Side-chain preferences of a minibinder against a DJ-1/PfpI domain protein

A tryptophan, set in a loop just after two glycines and an alanine, was the most distinctive residue of the site studied here. It belonged to a DJ-1/PfpI domain-containing protein from Bacteroidota, of which the sequence below may represent a single domain.

Target sequence: MSDYDAVFIPGGAWYPDNLRYDKDVIKFIRDFNQSGKLIAAICHAPVVLASADILKGRKLTGYWNIQVDLKNAGATVLEQPVVTDGNLITSRHPIDVADFSRAVEGRLRKK

Starting minibinder, 86 residues: GIRLLFIFSAKNEKSAELHIEFAKYYVEDVLGAKNPKYKVYIKDDDDGLIVYIDVELEDIEGNITEDKIEKLMKILFEIEEIDLNN

The predicted pose of the binder on its target:
Amino acid sequence: MSDYDAVFIPGGAWYPDNLRYDKDVIKFIRDFNQSGKLIAAICHAPVVLASADILKGRKLTGYWNIQVDLKNAGATVLEQPVVTDGNLITSRHPIDVADFSRAVEGRLRKK
Amino acid sequence: GIRLLFIFSAKNEKSAELHIEFAKYYVEDVLGAKNPKYKVYIKDDDDGLIVYIDVELEDIEGNITEDKIEKLMKILFEIEEIDLNN
């Protein structure tokens, strides 16, 4: 397992489809989640986490048009700028990046 | 130290360059990284690129300001425009 402290997945509108289809990326994310280290995802990127099958019982958010997909993947979706649930930090849109960045900085300082 | 990984899907090389710019600005200016060292890996995919940005840094001493956040937002919006329109 690599020694990363955090993995960031900034998303675009439909771009996570290429990323979520890549088996190496999905395996890495699933394995990395088991380490308990920070996974940070913005906008549409949380659908990648759904493909990695790590959302059951988790709290998160994401871009408005994918929130139903996240819920169907087993997540509790919160409509707010940023959601922190253990090692998972998610936000909805670039407009929320201030709240996202503050949460990320706080987690990285704690290690 | 601190080691970060950014994983992006980029439509083309221009989008990939913007993702790298986003990651560097986030690391250097927003997080205030000390001695950041980057390794960039790009994997060709059927419909685009997968970009990995591996960052090693000593510490973070960021000061999150409205101006920095506004620039981050602009880079992200530009990426979205390219990826949606290509």

All structures and outcomes reported here were computed from a structural model, and remain plausible but untested predictions.

In the starting complex, the binder's first strand paired backbone to backbone with target Asp5, Ala6 and Phe8. Its second helix ran past target His93 to Ala98 and ended near the loop bearing target Trp14, while binder Ile60 and Ile64 lay against the target's last helix. A script chose several swaps at a time, and each variant was compared with the current lead, initially the starting design.

1. Once Leu4→Asn, Glu61→Tyr and Leu72→Met were in the sequence, predicted affinity was lower. Binder Leu4 had rested against target Phe8 and Leu108, whereas asparagine reached only Phe8, and binder Phe77 lost target His93 and Pro94. A polar amide probably suited the hydrophobic surface poorly, although its effect was not isolated. The starting design was retained.

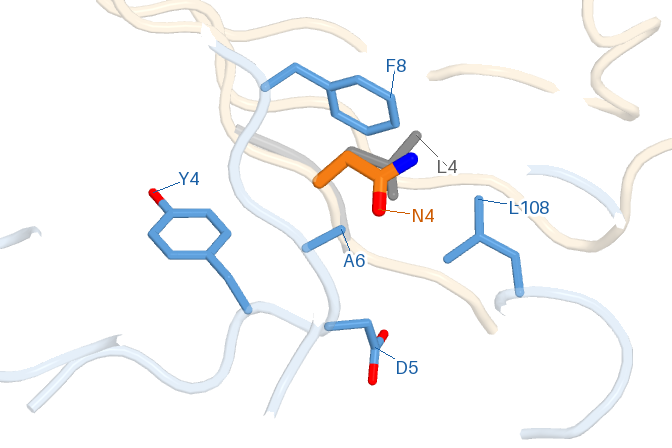
Leu4→Asn near target Phe8 and Leu108, with the old side chain in gray, the new in orange and target residues in blue. The close-ups each come from a single predicted structure, whose polar contacts are dashed; the discussion ignores those that don't recur across predictions.

2. Where Ser9→Glu, Glu28→Asp, Leu76→Met and Glu80→Phe were made, modelled affinity climbed, and this variant became the current lead. Binder Ser9 had hydrogen-bonded to the backbone of target Tyr15; glutamate instead engaged the backbone of target Asp17, Asn18 and Leu19, as befits a carboxylate facing successive amides. Binder Met76 kept target Pro94 and added Ile42 and Val97. Binder Phe80 met target Trp14 and Cys43, where glutamate had only grazed Ala13, while position 28 stayed off the interface. Both the polar anchoring and the fuller packing may have contributed.

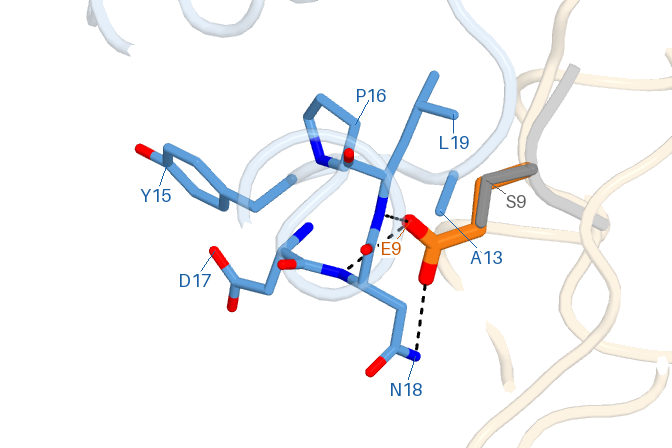
Ser9→Glu beside target Tyr15, Asp17, Asn18 and Leu19.

3. Carrying Phe8→Tyr, Tyr26→Trp, Tyr52→Val and Leu72→Phe, the modelled complex appeared less stable than the current lead. Binder Trp26 added target Phe100 and Val104 to its neighbours, positions 8 and 72 kept their partners, and position 52 lost a marginal contact with target Val25. These contacts did not explain the decline, and the swaps were dropped.

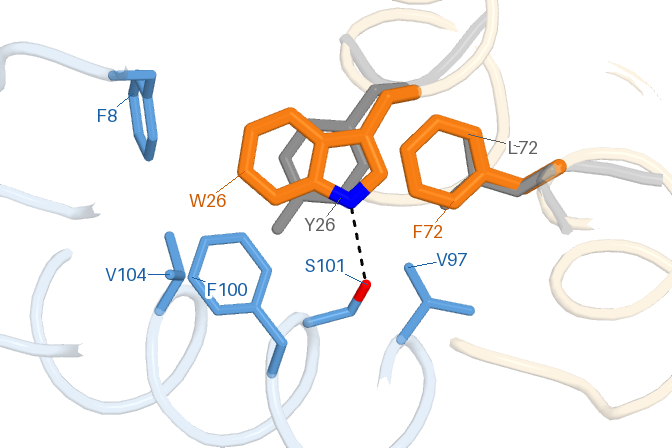
Tyr26→Trp and Leu72→Phe with target Phe8, Val97, Phe100, Ser101 and Val104.

4. In this binder, Leu4→Phe, Ile7→Ala, Ile69→Leu and Met76→Gln greatly reduced predicted binding. Binder Ile7 had touched target Val7 and Phe28 and paired with the backbone of Phe8; alanine met only target Leu19. Binder Gln76 left target Ile42, Pro94 and Val97 for the glycine loop, and binder Phe4 lost target Leu108. Weaker strand pairing and a vacated hydrophobic patch were likely causes.

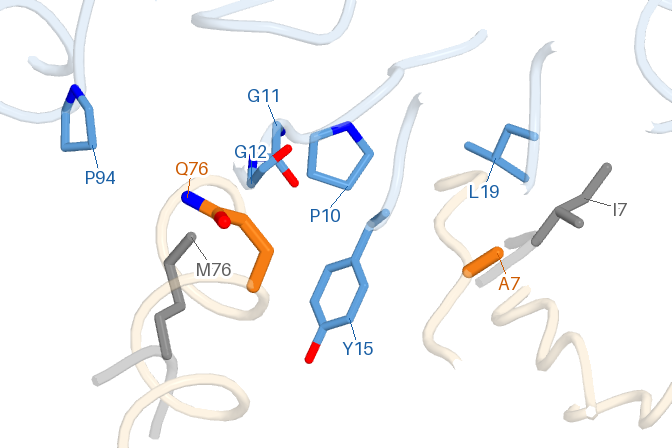
Ile7→Ala and Met76→Gln near target Pro10, Gly12, Leu19 and Pro94, with the old binder laid onto the new pose.

5. Computed affinity following Phe22→Glu, Asp45→Pro, Met73→Phe and Ile79→His, with the current lead as reference, was essentially maintained. Binder position 22 lost target Pro10 and position 73 lost target Val97, while binder Lys43 regained a salt bridge to target Asp24. The losses were apparently minor or offset, and the swaps were not carried forward.

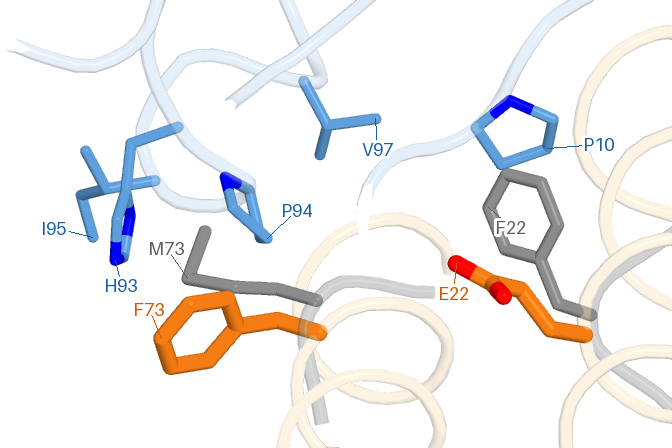
Met73→Phe and Phe22→Glu with target Pro10, Pro94, Ile95 and Val97.

6. Once Ile2→Trp, His19→Lys and Asp47→Gly were in the sequence, expected affinity was much lower. Binder Ile2 had lain against target Asp5, but tryptophan sat on target Leu108 and Arg109, and the whole binder shifted. Binder Lys19 lost the histidine's contact with target Gly12, and binder Tyr26 no longer rested on target Phe8 and Ser101. The bulky indole or the new charge may have unseated the first helix.

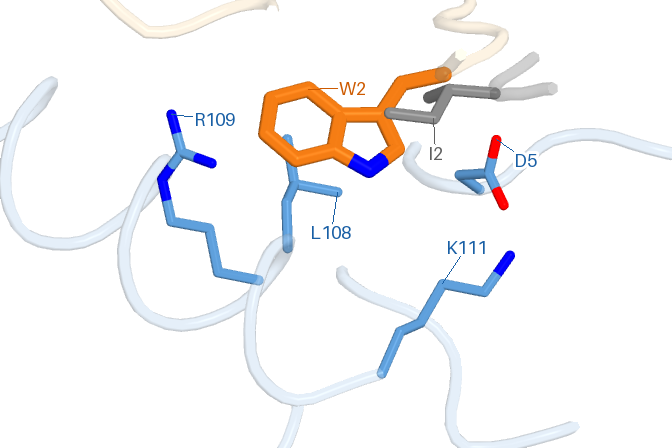
Ile2→Trp with target Asp5, Leu108 and Arg109.

7. Where Lys43→Arg, Glu61→Leu, Met73→Gln and Asp83→Glu were made, predicted affinity rose, and all four entered the current lead. Binder Arg43 preserved the salt bridge to target Asp22. Binder Gln73 exchanged methionine's packing against target Pro94 and Ile95 for a hydrogen bond to the Pro94 backbone. The backbones of binder Leu61 and Glu83 bonded to target Arg109 and Trp14, respectively. The added hydrogen bonds plausibly helped, though no single swap could be credited.

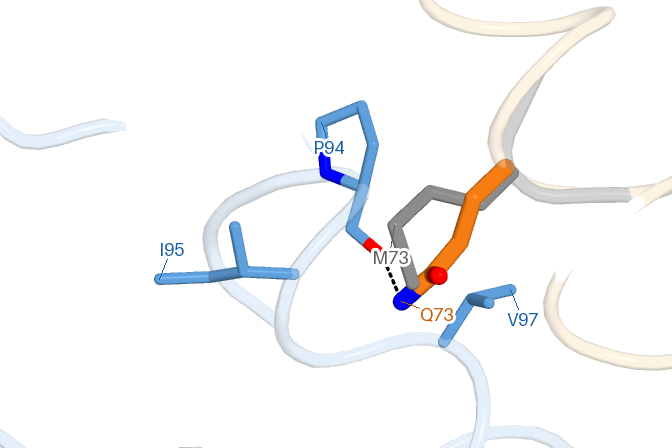
Met73→Gln beside target Pro94, Ile95 and Val97.

8. Carrying Glu9→Pro, Ile60→Met, Leu61→Asp and Leu84→Phe, the complex was predicted to be less stable than the current lead. Binder Pro9 touched target Tyr15 and Leu19 but made none of the glutamate's hydrogen bonds, a probable cost of removing the carboxylate. Binder Asp61 lost the backbone bond to target Arg109, and binder Phe84 came away from target Ala13 and Trp14.

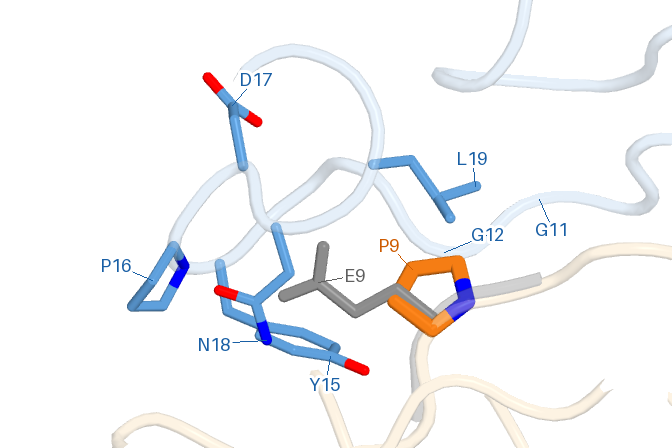
Glu9→Pro beside target Tyr15, Asp17, Asn18 and Leu19.

9. In this binder, Ile64→Leu, Leu72→Ala and Phe77→Met did not appreciably alter predicted binding, and the current lead stood. Binder Leu64 lost target Glu105, binder Ala72 scarcely reached target Val97, and binder Met77 kept target Pro94 without His93. Those contacts seemed dispensable, unless gains such as a hydrogen bond from binder Tyr26 to target Ser101 compensated.

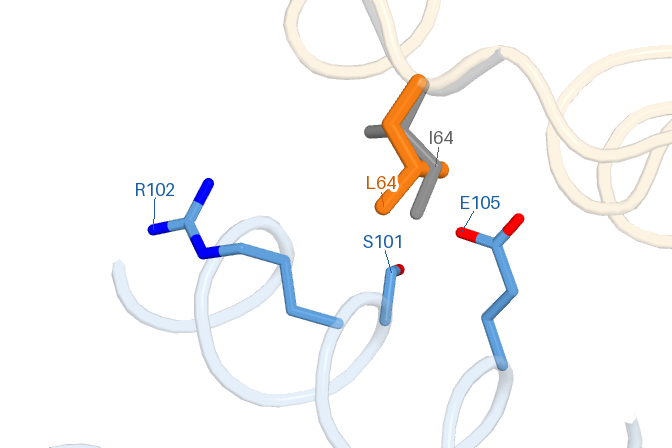
Ile64→Leu against target Ser101, Arg102 and Glu105.

10. Modelled affinity following Glu9→His, Lys11→His, Met76→Phe and Phe80→Tyr decreased relative to the current lead. Binder His9 lacked the bonds to the target backbone, binder Phe76 lost target Ile42 and Val97, and binder Tyr80 kept target Ala13 but not Gly12, Cys43 or Pro94. A new hydrogen bond from binder His11 to target Trp14 apparently could not make up the difference.

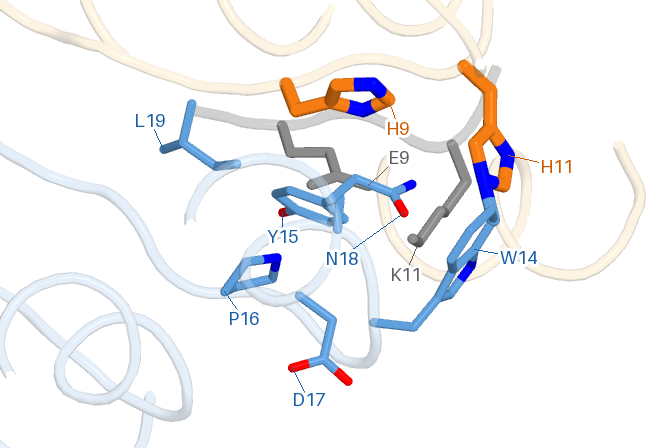
Glu9→His and Lys11→His with target Trp14, Tyr15, Asn18 and Leu19.

11. Once Tyr26→Phe, Ile60→Phe and Glu83→His were in the sequence, computed affinity was lower. Binder Phe26 kept the tyrosine's partners, and binder Phe60 added target Glu105. Binder His83 lay against target Ala13 and Trp14 without the glutamate's hydrogen bonds, and binder Leu84 lost Trp14. A looser hold on that target loop was one possible explanation.

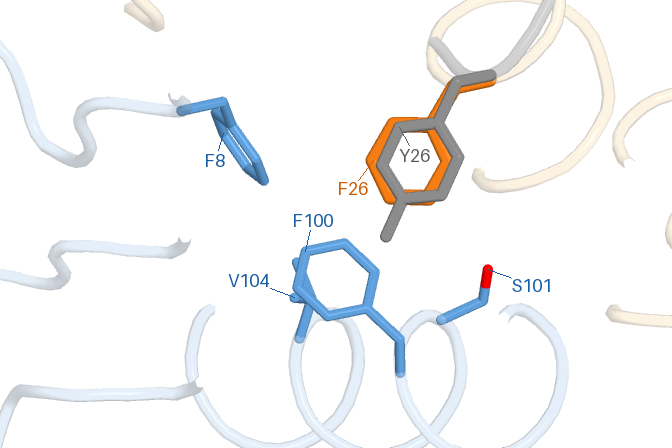
Tyr26→Phe among target Phe8, Phe100, Ser101 and Val104.

12. Where Ile50→Val, Ile60→Leu and Leu72→Arg were made, predicted affinity fell sharply. Binder Val50 no longer reached target Asp22, and binder Leu60 traded packing against target Arg109 for a backbone hydrogen bond. Binder Arg72 stayed against target Val97, where a charge may have been costly, and the binder's first helix lost contacts with target Phe8, Pro10 and Glu105.

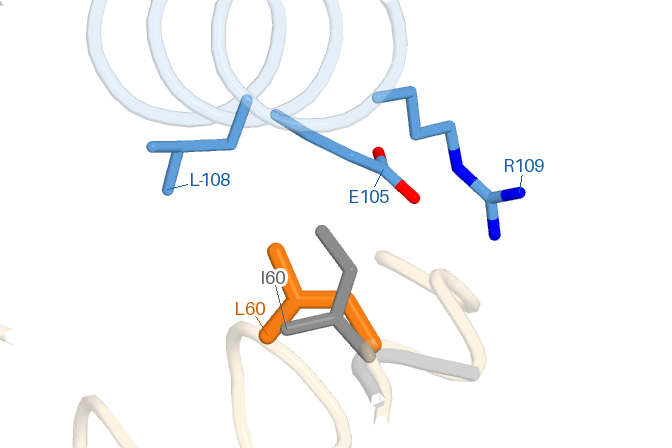
Ile60→Leu near target Glu105, Leu108 and Arg109.

13. Carrying Leu4→Phe, Leu72→Thr, Gln73→Trp and Leu84→Trp, the modelled complex appeared far less stable than the current lead. Binder Trp73 forfeited the hydrogen bond to target Pro94, and binder Trp84 lost target Trp14. Binder Phe4 added target Ala6, but binder Leu5 and Tyr26 lost target Val7 and Phe8, respectively, suggesting that the larger rings disturbed the surrounding fit.

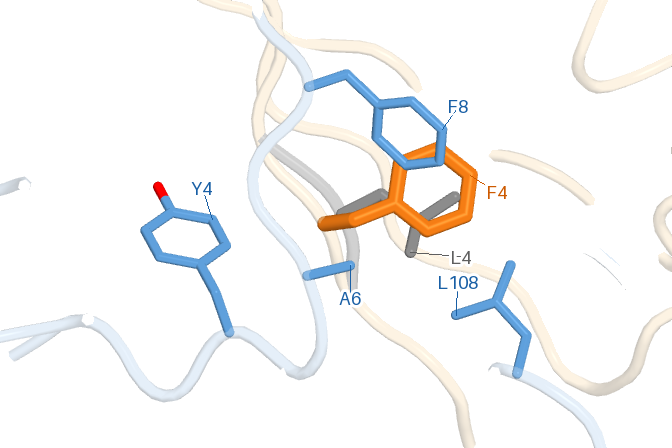
Leu4→Phe with target Tyr4, Ala6, Phe8 and Leu108.

14. In this binder, Arg3→Met, Asp46→Ser and Leu84→Met left expected binding about the same and were not adopted. Binder Met3 gave up the salt bridge to target Asp3 but kept the backbone bonds to target Asp5, and binder Met84 held target Trp14 without Ala13. The salt bridge therefore seemed to contribute little.

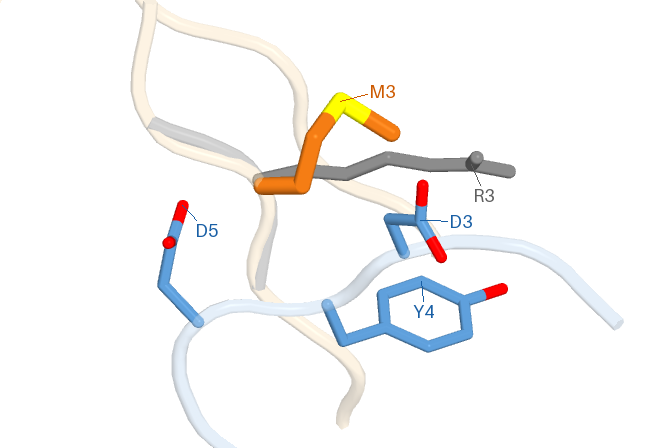
Arg3→Met beside target Asp3, Tyr4 and Asp5.

15. Predicted affinity following Arg3→Ser, Phe22→Ala and Phe80→Pro, with the current lead as reference, decreased. Binder positions 3 and 22 lost target Asp3 and Pro10, losses that earlier variants had tolerated. Suspicion thus fell on binder Pro80, which made none of the phenylalanine's contacts and may have distorted the helix, since nearby binder Met76 also lost target Ile42 and Val97.

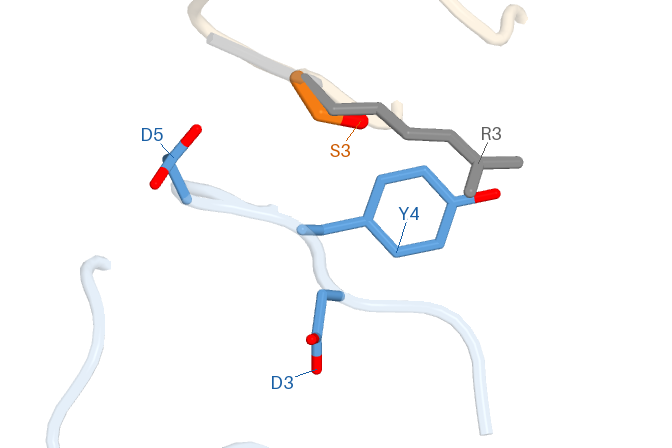
Arg3→Ser beside target Asp3, Tyr4 and Asp5.

16. Once Arg3→Tyr, Leu61→Glu, Ile69→Tyr and Glu83→Met were in the sequence, modelled affinity was lower. Binder Tyr3 preserved the strand pairing, but binder Glu61 lost the bond to target Arg109 and binder Met83 lost those to target Ala13 and Trp14. Binder Tyr69 reached target Ser101 and Arg102, perhaps crowding binder Ile64, which lost target Arg102 and Glu105.

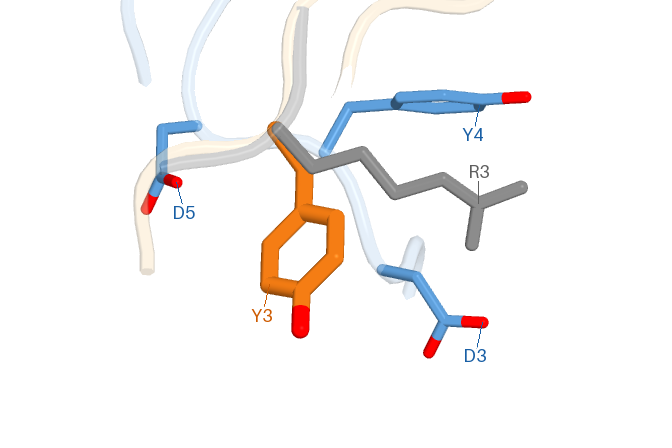
Arg3→Tyr beside target Asp3, Tyr4 and Asp5.

17. Where Arg3→Tyr, Gly62→His, Met76→Val and Glu83→Met were made, computed affinity dropped steeply. Binder His62 gained a hydrogen bond to target Glu105, but binder Val76 reached only target Pro94, and binder Phe80 lost target Gly12 and Cys43. Because two swaps were shared with the preceding variant, the larger decline may have reflected the short, branched valine, although the loss of a flexible glycine could not be excluded.

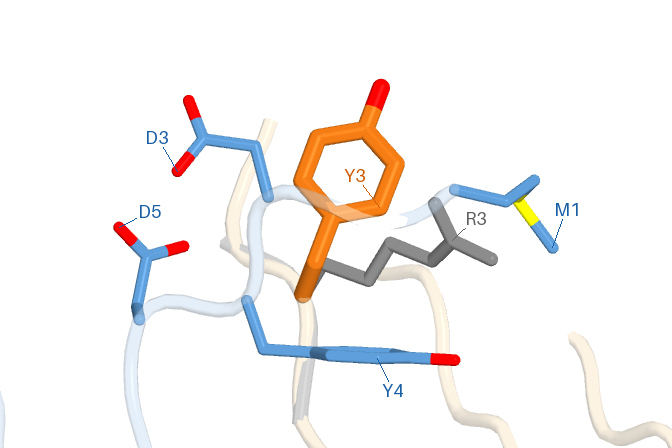
Arg3→Tyr with target Met1, Asp3, Tyr4 and Asp5.

18. Carrying Phe6→Val, Asp54→Tyr, Ile60→Gln and Phe80→Trp, the complex was predicted to be less stable than the current lead. Binder Trp80 kept the phenylalanine's partners and added target Tyr63 and His93. However, binder Gln60 left target Leu108 and Arg109, and binder Tyr54 lost the hydrogen bond to target Tyr4. These losses may have outweighed any benefit of the larger ring.

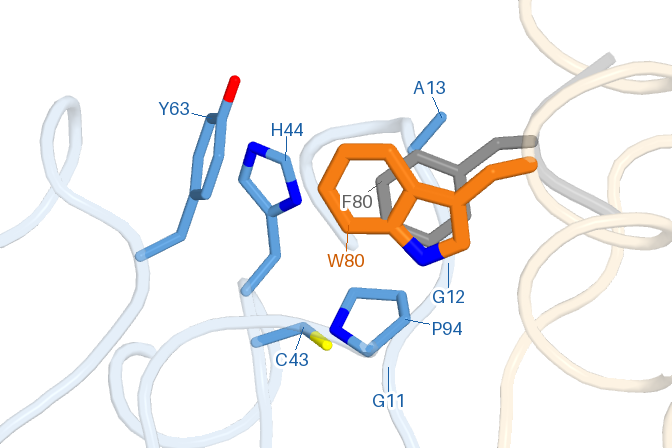
Phe80→Trp among target Gly12, Ala13, Cys43, Tyr63 and Pro94.

19. In this binder, His19→Phe, Tyr26→Phe and Gly48→Ser boosted predicted binding and were kept. Binder Phe19 settled against target Pro10 and Gly11, which histidine had only brushed, while binder Phe22 left Pro10. Binder Ser48, Asp47 and the backbone of Asp45 gained hydrogen bonds to target Asn18, as binder Glu9 lost its bond to that side chain. Binder Phe26 kept the same partners and had also appeared in the weaker variant 11, so the other two swaps were the likelier contributors.

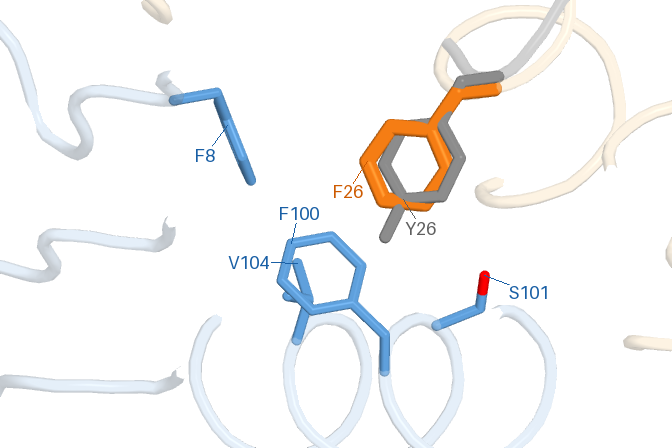
Tyr26→Phe with target Phe8, Phe100, Ser101 and Val104.

Variant 19, which also carried the swaps of variants 2 and 7, was the best design overall. It was predicted to bind far better than the starting design, and its interface was modelled with confidence.

Final sequence: GIRLLFIFEAKNEKSAELFIEFAKYFVDDVLGAKNPKYKVYIRDDDDSLIVYIDVELEDILGNITEDKIEKLQKIMFEIFEIELNN

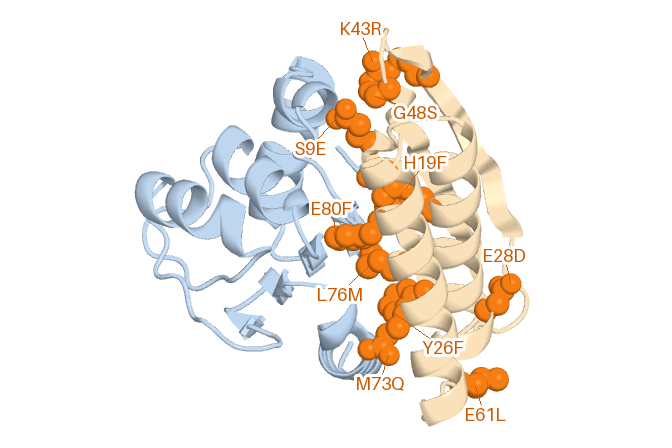
The whole final complex, with the target in pale blue, the binder in pale orange and side chains that differ from the start as orange spheres.

Taken together, the predictions favored a binder whose first strand paired with target Asp5 to Phe8, supported by hydrophobic binder residues Leu4, Leu5 and Ile7. They favored a carboxylate at binder position 9, facing the backbone of target Asp17 to Leu19, with small polar side chains around target Asn18 and a positive charge at binder position 43 opposite target Asp22. Nonpolar packing was best supplied by a flexible methionine at binder position 76 and a phenylalanine at 80, both near target Cys43 and Pro94, along with binder Phe19 on target Pro10 and binder Ile60 on target Leu108. Binder Gln73 and Glu83 added hydrogen bonds to the target backbone.

Because swaps always came in groups, the cautions were likewise inferences. The predictions disfavored variants that shortened binder Ile7, placed a large ring at binder position 2 or 4, put a positive charge at 19 or 72, or replaced binder Glu9, Ile60, Met76, Phe80 or Glu83. Extra bulk alone was no dependable gain, and the favored designs combined closely fitting hydrophobic side chains with hydrogen bonds to the target's exposed backbone.